# Fitting an antibody to a Pseudomonas Ada metal-binding domain

This site sets acidic and basic side chains among exposed leucines and glycines, so a binder has to bury nonpolar surface while accommodating charges of both signs. The target is an Ada metal-binding domain-containing protein from Pseudomonas, and the binder is an antibody Fv. All structures and binding outcomes here are computed, not measured.

Target sequence: MNIQTALLPPHAEMVRAMLERDTAYEGVFFTAVKTTGIFCRPSCTARKPKPENVEFFAHADDCLSAGYRACLRCKPLDAAAIAPDWVQR

Starting Fv: VH: QVQLVESGGNVVQPGRSLRLSCTASGFTVESSNMHWVRQAPDKGLEWVAIIRYNSGPQFYADSVKGRFTISRDNSKDTLYLQMNSLRAEDTAVYYCAKVDYGLRSNGGLDVWGQGTTVTVSS VL: DIQMTQSPSTLSASVGDRVTITCRASQSISSYLAWYQQKPGKAPKLLIYKASNLQSGVPSRFSGSGSGTEFTLTISGLQPDDFATYYCQQYYWRRTFGQGTKVEIK

Backbone model:
Amino acid sequence: MNIQTALLPPHAEMVRAMLERDTAYEGVFFTAVKTTGIFCRPSCTARKPKPENVEFFAHADDCLSAGYRACLRCKPLDAAAIAPDWVQR
Amino acid sequence: QVQLVESGGNVVQPGRSLRLSCTASGFTVESSNMHWVRQAPDKGLEWVAIIRYNSGPQFYADSVKGRFTISRDNSKDTLYLQMNSLRAEDTAVYYCAKVDYGLRSNGGLDVWGQGTTVTVSS
Amino acid sequence: DIQMTQSPSTLSASVGDRVTITCRASQSISSYLAWYQQKPGKAPKLLIYKASNLQSGVPSRFSGSGSGTEFTLTISGLQPDDFATYYCQQYYWRRTFGQGTKVEIK
């Protein structure tokens, strides 16, 4: 076990969360798809990969360091949407 | 002490094959993201390939894809680059390097070897 | 691939000068940019990661800034040891390098 895996939920839990698009896991882990070289949020609406083709990371920066590219659909590097102050009052 | 040492550079004819080695000390290859980077004479740096710290996928620059294979032997803490169908434009100093990797990776190539020279000429 | 363009290609400066090197990406790379220093006959040395974070052991006269497509490396109070070639590198996708900026003594 390396330092990365020590920060992650159990593997089976992450597989379930990925397959169910469980938004409770936003920011908890990122799903890197070995076959495409793309990493996603757990909630990504794209077609779900087979679990054997996935690895998980605690931080998006680690996905990039491992050579994965951010998904253009779910944009896992973007912060949550924040309305401009002048709109929100 | 963390160190990387490349070997296997040579002068070869186009179309031939060559295998480079990179031996690590002070850390394990298995626990690191390992890269090859090359620098042609009088040119800048070009990233070549990455192999992940686990059984994750390898990724390649388009210029070498299909011709080069990155691999490792964890029992020897050694990284390899198998270079097939060599071309004149593959002439370069080849460096192995690693990403500093901890709880939150910085993404930079923080340890480099000294380089090994490959010359492809007819 | 993401193209990285540095300017200037060559810069003449004196000890004590403040120098600035710029790097432009062909598309947004967020903050996933590193800076390296290379001296002749030697491997590159990491200076800055994630645009603005100083690598351990690098003098504080080096600093980086920028995000998106425009980035700068600044050397405040240039020292004799700083005459070298500097490269930016994006690691948002496929790790491409800029063409380099040579800093020469004036």
């Amino acid at each position: 076990m390396n330092i990365q895996t020590a920060l992650l939920p159990p593997h089976a839990e992450m597989v379930r969360a990925m397959l169910e698009r469980d938004t409770a896991y936003e920011g908890v882990f990122f799903t890197a798809v070995k076959t495409t070289g793309i990493f996603c949020r757990p909630s990504c609406t794209a077609r779900k990969p087979k679990p054997e083709n996935v690895e998980f990371f605690a931080h998006a920066d680690d996905c990039l360091s491992a050579g994965y590219r951010a998904c253009l659909r779910c944009k896992p590097l973007d912060a949550a949407a924040i309305a401009p102050d002048w709109v929100q009052r | 002490q963390v160190q990387l040492v490349e070997s296997g550079g040579n002068v070869v004819q186009p179309g031939r094959s060559l295998r480079l080695s990179c031996t690590a000390s002070g850390f394990t290859v298995e626990s690191s993201n390992m890269h090859w980077v090359r620098q042609a004479p009088d040119k800048g740096l070009e990233w070549v390939a990455i192999i992940r710290y686990n059984s994750g996928p390898q990724f390649y620059a388009d210029s070498v894809k299909g011709r080069f294979t990155i691999s490792r032997d964890n029992s020897k803490d050694t990284l390899y680059l198998q270079m097939n169908s060599l071309r004149a434009e593959d002439t370069a100093v080849y460096y192995c390097a690693k990403v500093d990797y901890g709880l939150r990776s910085n993404g930079g190539l923080d340890v480099w070897g000294q380089g090994t020279t490959v010359t492809v000429s007819s | 691939d993401i193209q990285m363009t540095q300017s200037p290609s060559t810069l003449s400066a004196s000890v004590g000068d403040r120098v600035t090197i710029t790097c432009r990406a062909s598309q947004s790379i967020s903050s996933y940019l590193a800076w390296y220093q290379q001296k002749p006959g030697k491997a590159p040395k990491l200076l800055i990661y994630k645009a603005s974070n100083l690598q351990s052991g690098v003098p504080s006269r080096f600093s980086g800034s920028g995000s998106g497509t425009e980035f700068t490396l600044t050397i405040s109070g240039l020292q004799p040891d700083d005459f070298a070639t500097y490269y930016c590198q994006q690691y948002y996708w496929r790790r491409t390098f800029g063409q380099g900026t040579k800093v020469e003594i004036k």

Numbering is sequential along each chain. At the start, heavy CDR-H2 lies against the target around Gly67, while CDR-H3 and light CDR-L1 meet the helix carrying target Asp61 and Ser65.

## 1. Heavy Asp110

The first variant has asparagine in place of heavy Asp110, a CDR-H3 residue with no steady target contact. Its predicted affinity comes out far behind the starting design's. No reliable pose emerges, and contacts don't explain why; the aspartate may support the loop's shape.

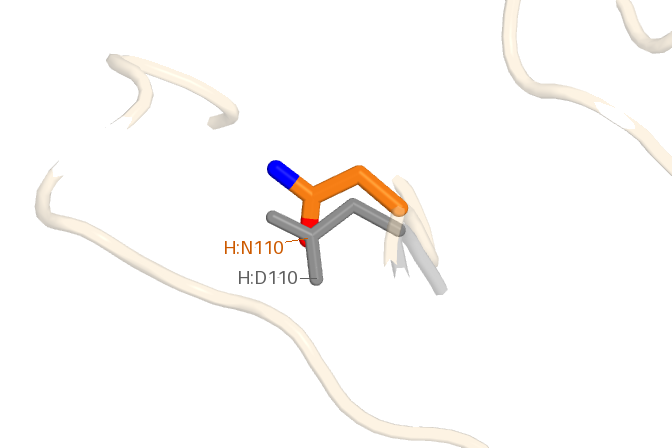
Asparagine in place of heavy Asp110, with the old side chain gray and the new one orange; target residues, blue in these close-ups, are too distant to appear. Each close-up shows one of several predicted models, with close polar atoms joined by dashes; the text counts only contacts that most of the models share.

## 2. Heavy Asn106

Next comes tyrosine in place of heavy Asn106, which only grazes target Ser65. The way I read the prediction, this is a loss for binding. The complex has no dependable pose, perhaps because the ring is too bulky for this part of CDR-H3.

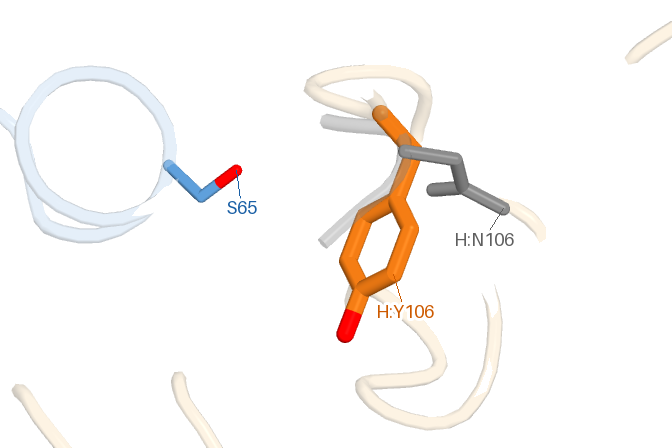
Tyrosine in place of heavy Asn106, beside target Ser65.

## 3. Heavy Ser55 and Gly107, light Trp93

This variant combines aspartate in place of heavy Ser55, leucine in place of heavy Gly107 and serine in place of light Trp93. Ser55 has no steady contact, Gly107 brushes target Ser65, and Trp93 rests against target Arg69. With these edits, the target is expected to find the Fv a tighter partner, and this becomes the working design.

The pose shifts. Leu107 settles against target Leu64 and Ser65, Asp55 engages nothing steadily, and Ser93 only skims Arg69. Heavy Asn33 gains another hydrogen bond to Ser65 and light Tyr92 bonds to target Asp78, while heavy Tyr101 and Gly102 release target Gln4. Added nonpolar packing is a plausible cause, but no edit can be credited alone.

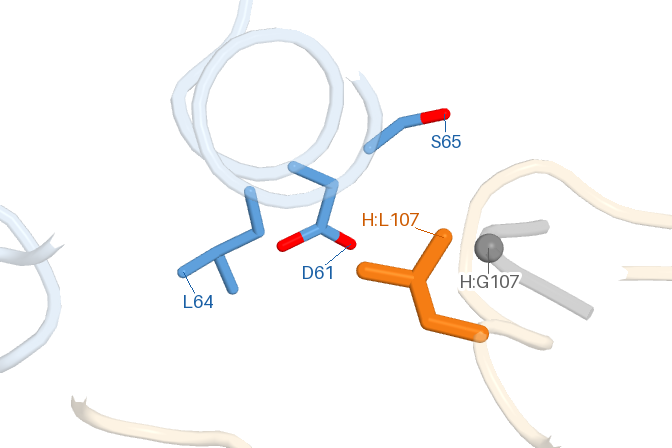
Leucine in place of heavy Gly107, with target Asp61, Leu64 and Ser65.

## 4. Heavy Pro57

Now we put lysine in place of heavy Pro57, which lies against target Lys34. What this produces in the model is much weaker binding, with no trustworthy pose. CDR-H2 may need proline's compact, rigid ring, and a positive charge beside Lys34 could add to the cost.

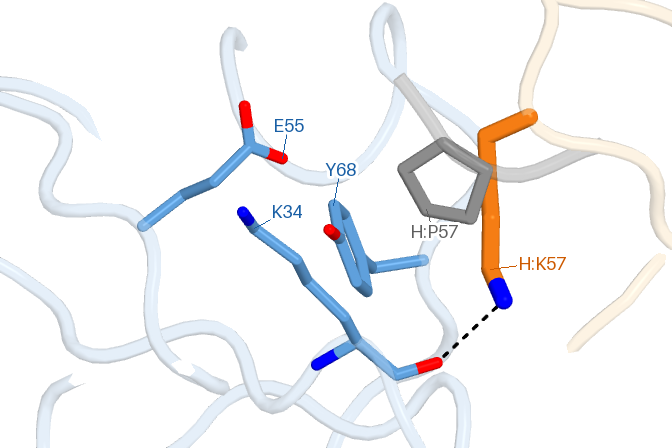
Lysine in place of heavy Pro57, near target Lys34, Glu55 and Tyr68.

## 5. Heavy Phe59

The edit is serine in place of heavy Phe59, whose ring covers target Gly37, Gly67 and Tyr68. It lowers predicted affinity sharply and leaves the pose uncertain. Glycines expose backbone that a broad, flat side chain can lie on, and serine is presumably too small to cover it.

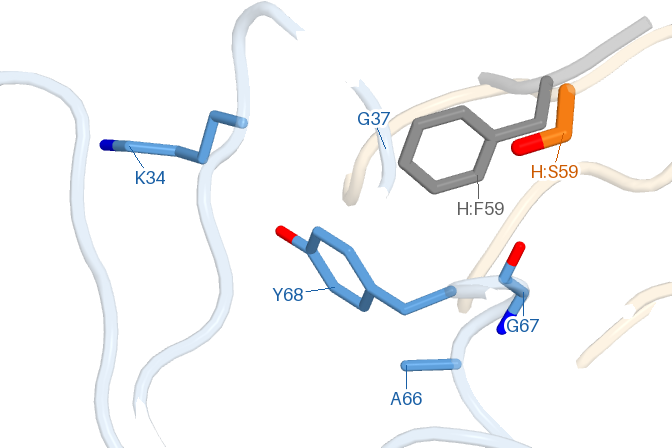
Serine in place of heavy Phe59, laid onto the earlier pose with target Gly37, Gly67 and Tyr68.

## 6. Heavy Asn33, Asp100 and Arg104

The heavy chain takes serine in place of Asn33, asparagine in place of Asp100 and glutamate in place of Arg104. Asn33 hydrogen-bonds to target Ser65, Asp100 has no steady partner, and Arg104 touches target His59 and forms a salt bridge with Asp62. Modelled binding strength holds about level, and the working design stays.

Ser33 keeps the bond to the Ser65 backbone, neither Asn100 nor Glu104 makes steady contact, and heavy Tyr101 now meets Ser65. The salt bridge looks dispensable, though the edits could offset one another.

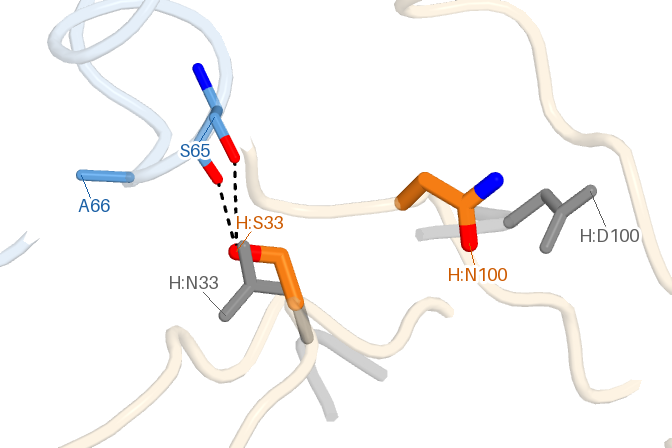
Serine in place of heavy Asn33 and asparagine in place of heavy Asp100, with target Ser65 and Ala66.

## 7. Heavy Arg52, Arg104 and Leu107

Here the heavy chain has asparagine in place of Arg52, tyrosine in place of Arg104 and glycine in place of Leu107. Arg52 pairs with target Glu55 and touches Ala66, Arg104 meets His59 and Asp62, and Leu107 covers Leu64 and Ser65. Predicted affinity comes out about even with the working design, which is retained.

In a shifted pose, Asn52 hydrogen-bonds to Glu55 and the Ala66 backbone. Tyr104 lies against His59, and the backbones of Tyr104 and Gly107 bond to Asp62 and Ser65, respectively. These bonds may make up for the lost salt bridges and packing.

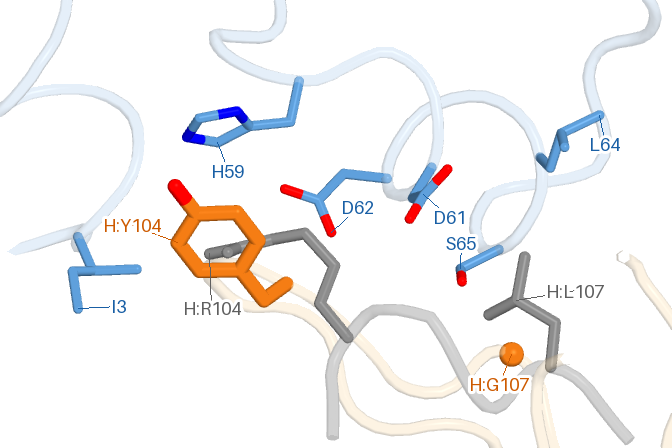
Tyrosine in place of heavy Arg104 and glycine in place of heavy Leu107, with target His59, Asp62, Leu64 and Ser65.

## 8. Heavy Phe59, light Tyr91 and Tyr92

This variant carries leucine in place of heavy Phe59, tryptophan in place of light Tyr91 and arginine in place of light Tyr92. Phe59 covers the target's glycine patch, Tyr91 grazes target Leu64, and Tyr92 touches target Ala70 and Leu77 while bonding to Asp78. I read the prediction as a large loss for binding. No convincing pose remains; removing well-seated rings is a likely reason, but the blame can't be divided.

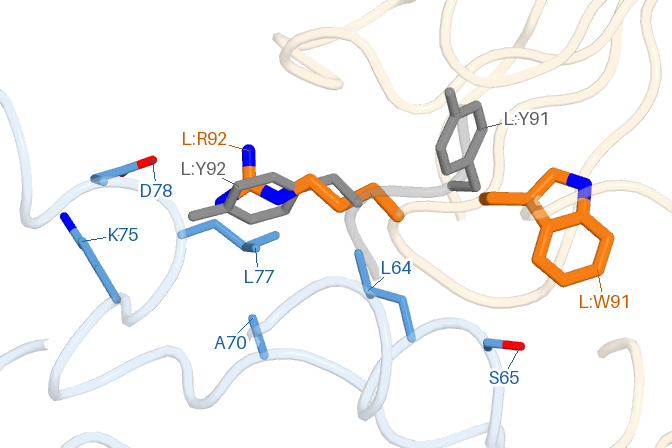
Arginine in place of light Tyr92 and tryptophan in place of light Tyr91, with target Leu64, Ala70, Leu77 and Asp78.

## 9. Heavy Arg52

We try leucine in place of heavy Arg52, the partner of target Glu55 and Ala66. The target is expected to find this a far looser partner, and the pose is unresolved. Asparagine was tolerated here alongside other edits, so I infer that Glu55 needs a hydrogen-bond donor, which leucine's side chain lacks.

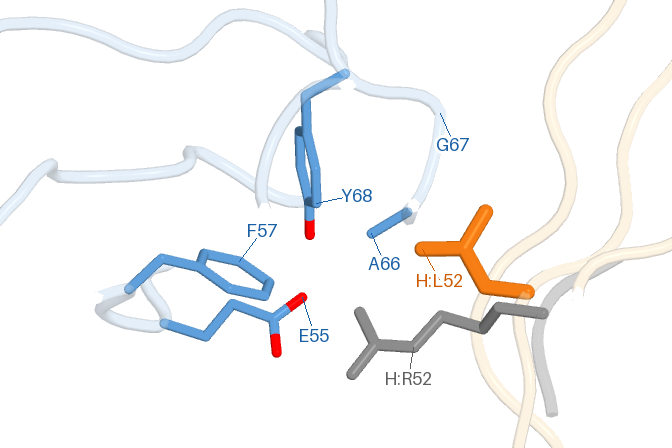
Leucine in place of heavy Arg52, laid onto the earlier pose with target Glu55, Phe57 and Ala66.

## 10. Light Tyr32

The edit is leucine in place of light Tyr32, which hydrogen-bonds to target Asp61 and leans on Leu64 and Leu77. The computed result is weaker binding. Leucine keeps only Leu77, and light Tyr92 loses its bond to target Asp78. Tyrosine probably suits this spot by offering a ring to the leucines and a hydroxyl to the acid.

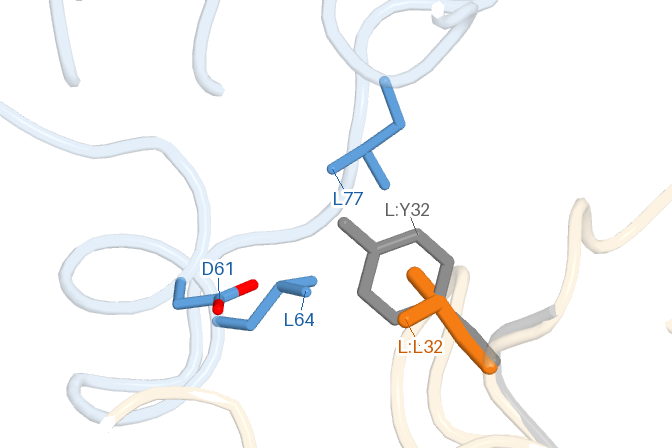
Leucine in place of light Tyr32, with target Asp61, Leu64 and Leu77.

## 11. Heavy Tyr101

Next is glutamate in place of heavy Tyr101, which has no steady target contact in the working design. This raises predicted affinity, and the edit is carried forward. Glu101 has no steady contact either, although heavy Arg104 gains packing against target Asp62. The contacts explain little, so the effect may be indirect, through CDR-H3.

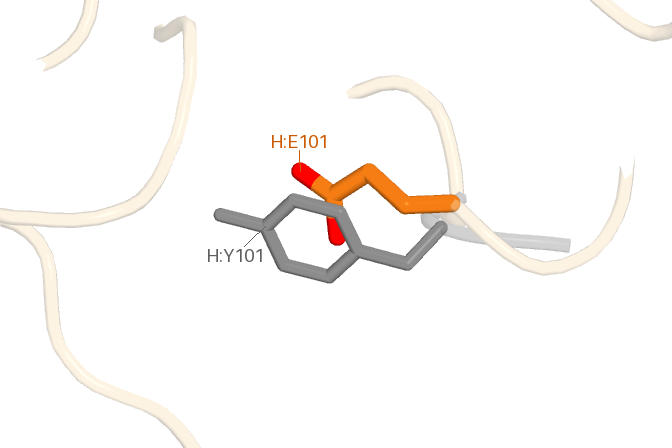
Glutamate in place of heavy Tyr101, with no target residue near enough to draw.

## 12. Heavy Pro57

This time it is valine in place of heavy Pro57, beside target Lys34. Modelled binding strength shrinks greatly. Valine makes no steady contact, heavy Ile50 leaves target Gly67, and heavy Asp55 comes close to the like-charged target Glu55, though heavy Arg52 gains a bond to the target's Ala66 backbone. Since neutral valine fares as poorly as lysine, proline's shape and backbone restraint seem the likelier requirement.

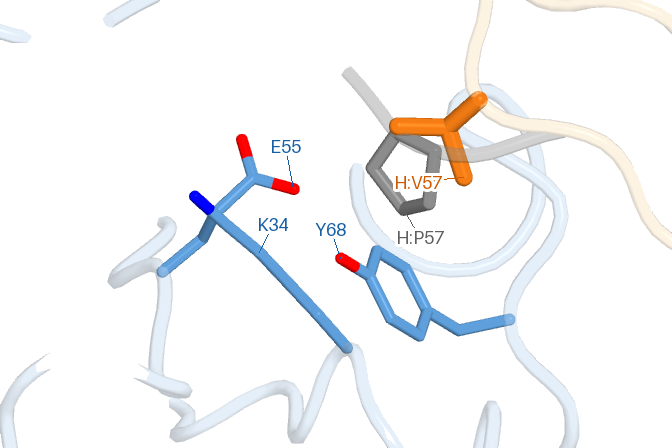
Valine in place of heavy Pro57, near target Lys34, Glu55 and Tyr68.

## 13. Heavy Ser31 and Phe59, light Tyr32

The edits are threonine in place of heavy Ser31, threonine in place of heavy Phe59 and phenylalanine in place of light Tyr32. Ser31 brushes target Met1, Phe59 covers the glycine patch, and Tyr32 meets target Asp61, Leu64 and Leu77. Predicted affinity falls far behind the working design's, with no reliable pose. Losing the Phe59 ring could suffice, so the Tyr32 hydroxyl can't be judged separately.

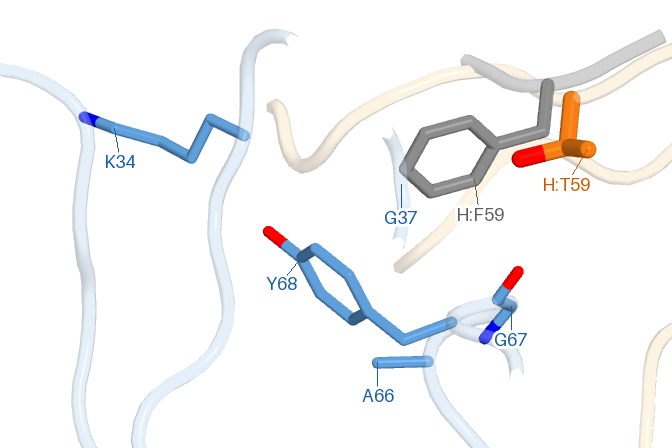
Threonine in place of heavy Phe59, laid onto the earlier pose with target Gly37, Gly67 and Tyr68.

## 14. Light Arg94

Here we have glycine in place of light Arg94, a CDR-L3 residue pressed against the similarly positive target Arg69. As I read the model, this is a gain for binding, and it joins the working design. Gly94 only skims Arg69, while light Tyr92 adds a backbone-to-backbone hydrogen bond with target Ala70 and contact with Leu72. Relief from repulsion, perhaps with added flexibility, probably lets the loop settle.

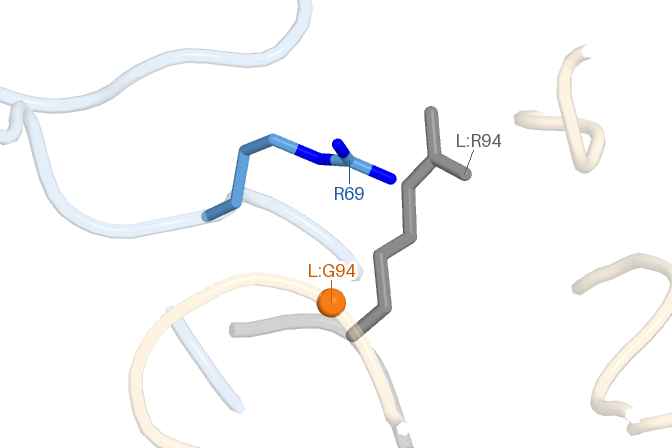
Glycine in place of light Arg94, beside target Arg69.

## 15. Heavy Arg104, light Tyr32 and Tyr92

This variant has glutamine in place of heavy Arg104, leucine in place of light Tyr32 and aspartate in place of light Tyr92. On the target, Arg104 reaches Gln4, His59, Asp61 and Asp62; Tyr32 meets Asp61, Leu64 and Leu77; and Tyr92 spans Ala70, Leu72, Leu77 and Asp78. The target is predicted to find this a much looser partner, without a settled pose. Leu32 was already costly alone, and Asp92 may repel Asp78, but their shares are unknown.

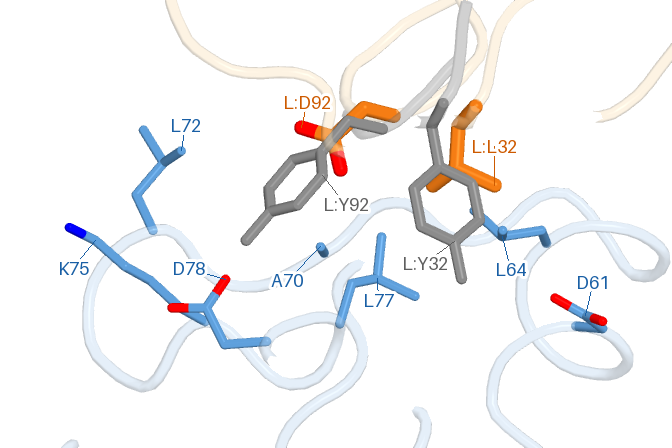
Aspartate in place of light Tyr92 and leucine in place of light Tyr32, with target Asp61, Leu64, Leu72, Leu77 and Asp78.

## What this target wants

The best design is variant 14, with heavy Asp55, Glu101 and Leu107 and light Ser93 and Gly94. It is predicted to bind far better than the start, with a confidently modelled interface.

Final Fv: VH: QVQLVESGGNVVQPGRSLRLSCTASGFTVESSNMHWVRQAPDKGLEWVAIIRYNDGPQFYADSVKGRFTISRDNSKDTLYLQMNSLRAEDTAVYYCAKVDEGLRSNLGLDVWGQGTTVTVSS VL: DIQMTQSPSTLSASVGDRVTITCRASQSISSYLAWYQQKPGKAPKLLIYKASNLQSGVPSRFSGSGSGTEFTLTISGLQPDDFATYYCQQYYSGRTFGQGTKVEIK

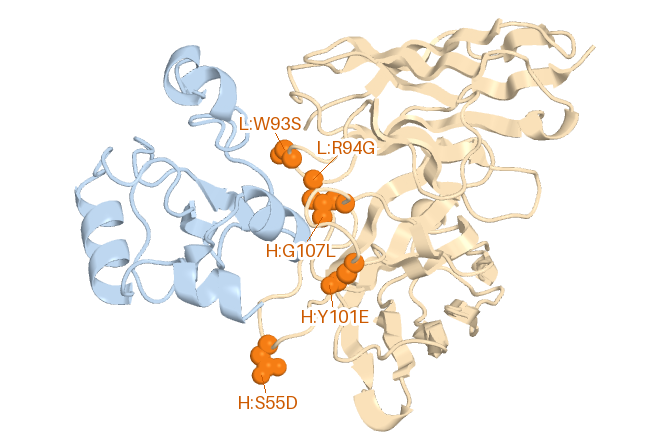
The final complex, with the target pale blue, the binder pale orange and side chains that differ from the start as orange spheres.

In CDR-H2, the predictions favor phenylalanine at heavy 59 over target Gly37, Gly67 and Tyr68, proline at heavy 57 beside Lys34, and a hydrogen-bond donor at heavy 52 for Glu55. On the light chain, they favor tyrosine at 32 and, less certainly, at 92, each covering target leucine surface while bonding to an aspartate. Heavy 33, 104 and 107 also contact the target but tolerate change, at least in combination.

The predictions also favor glutamate over tyrosine at heavy 101 and a small, uncharged residue at light 94. They argue against positive charge facing target Arg69, a nonpolar side chain facing Glu55, a bulky ring at heavy 106, and neutralizing heavy Asp110, even though it makes no steady contact with the target.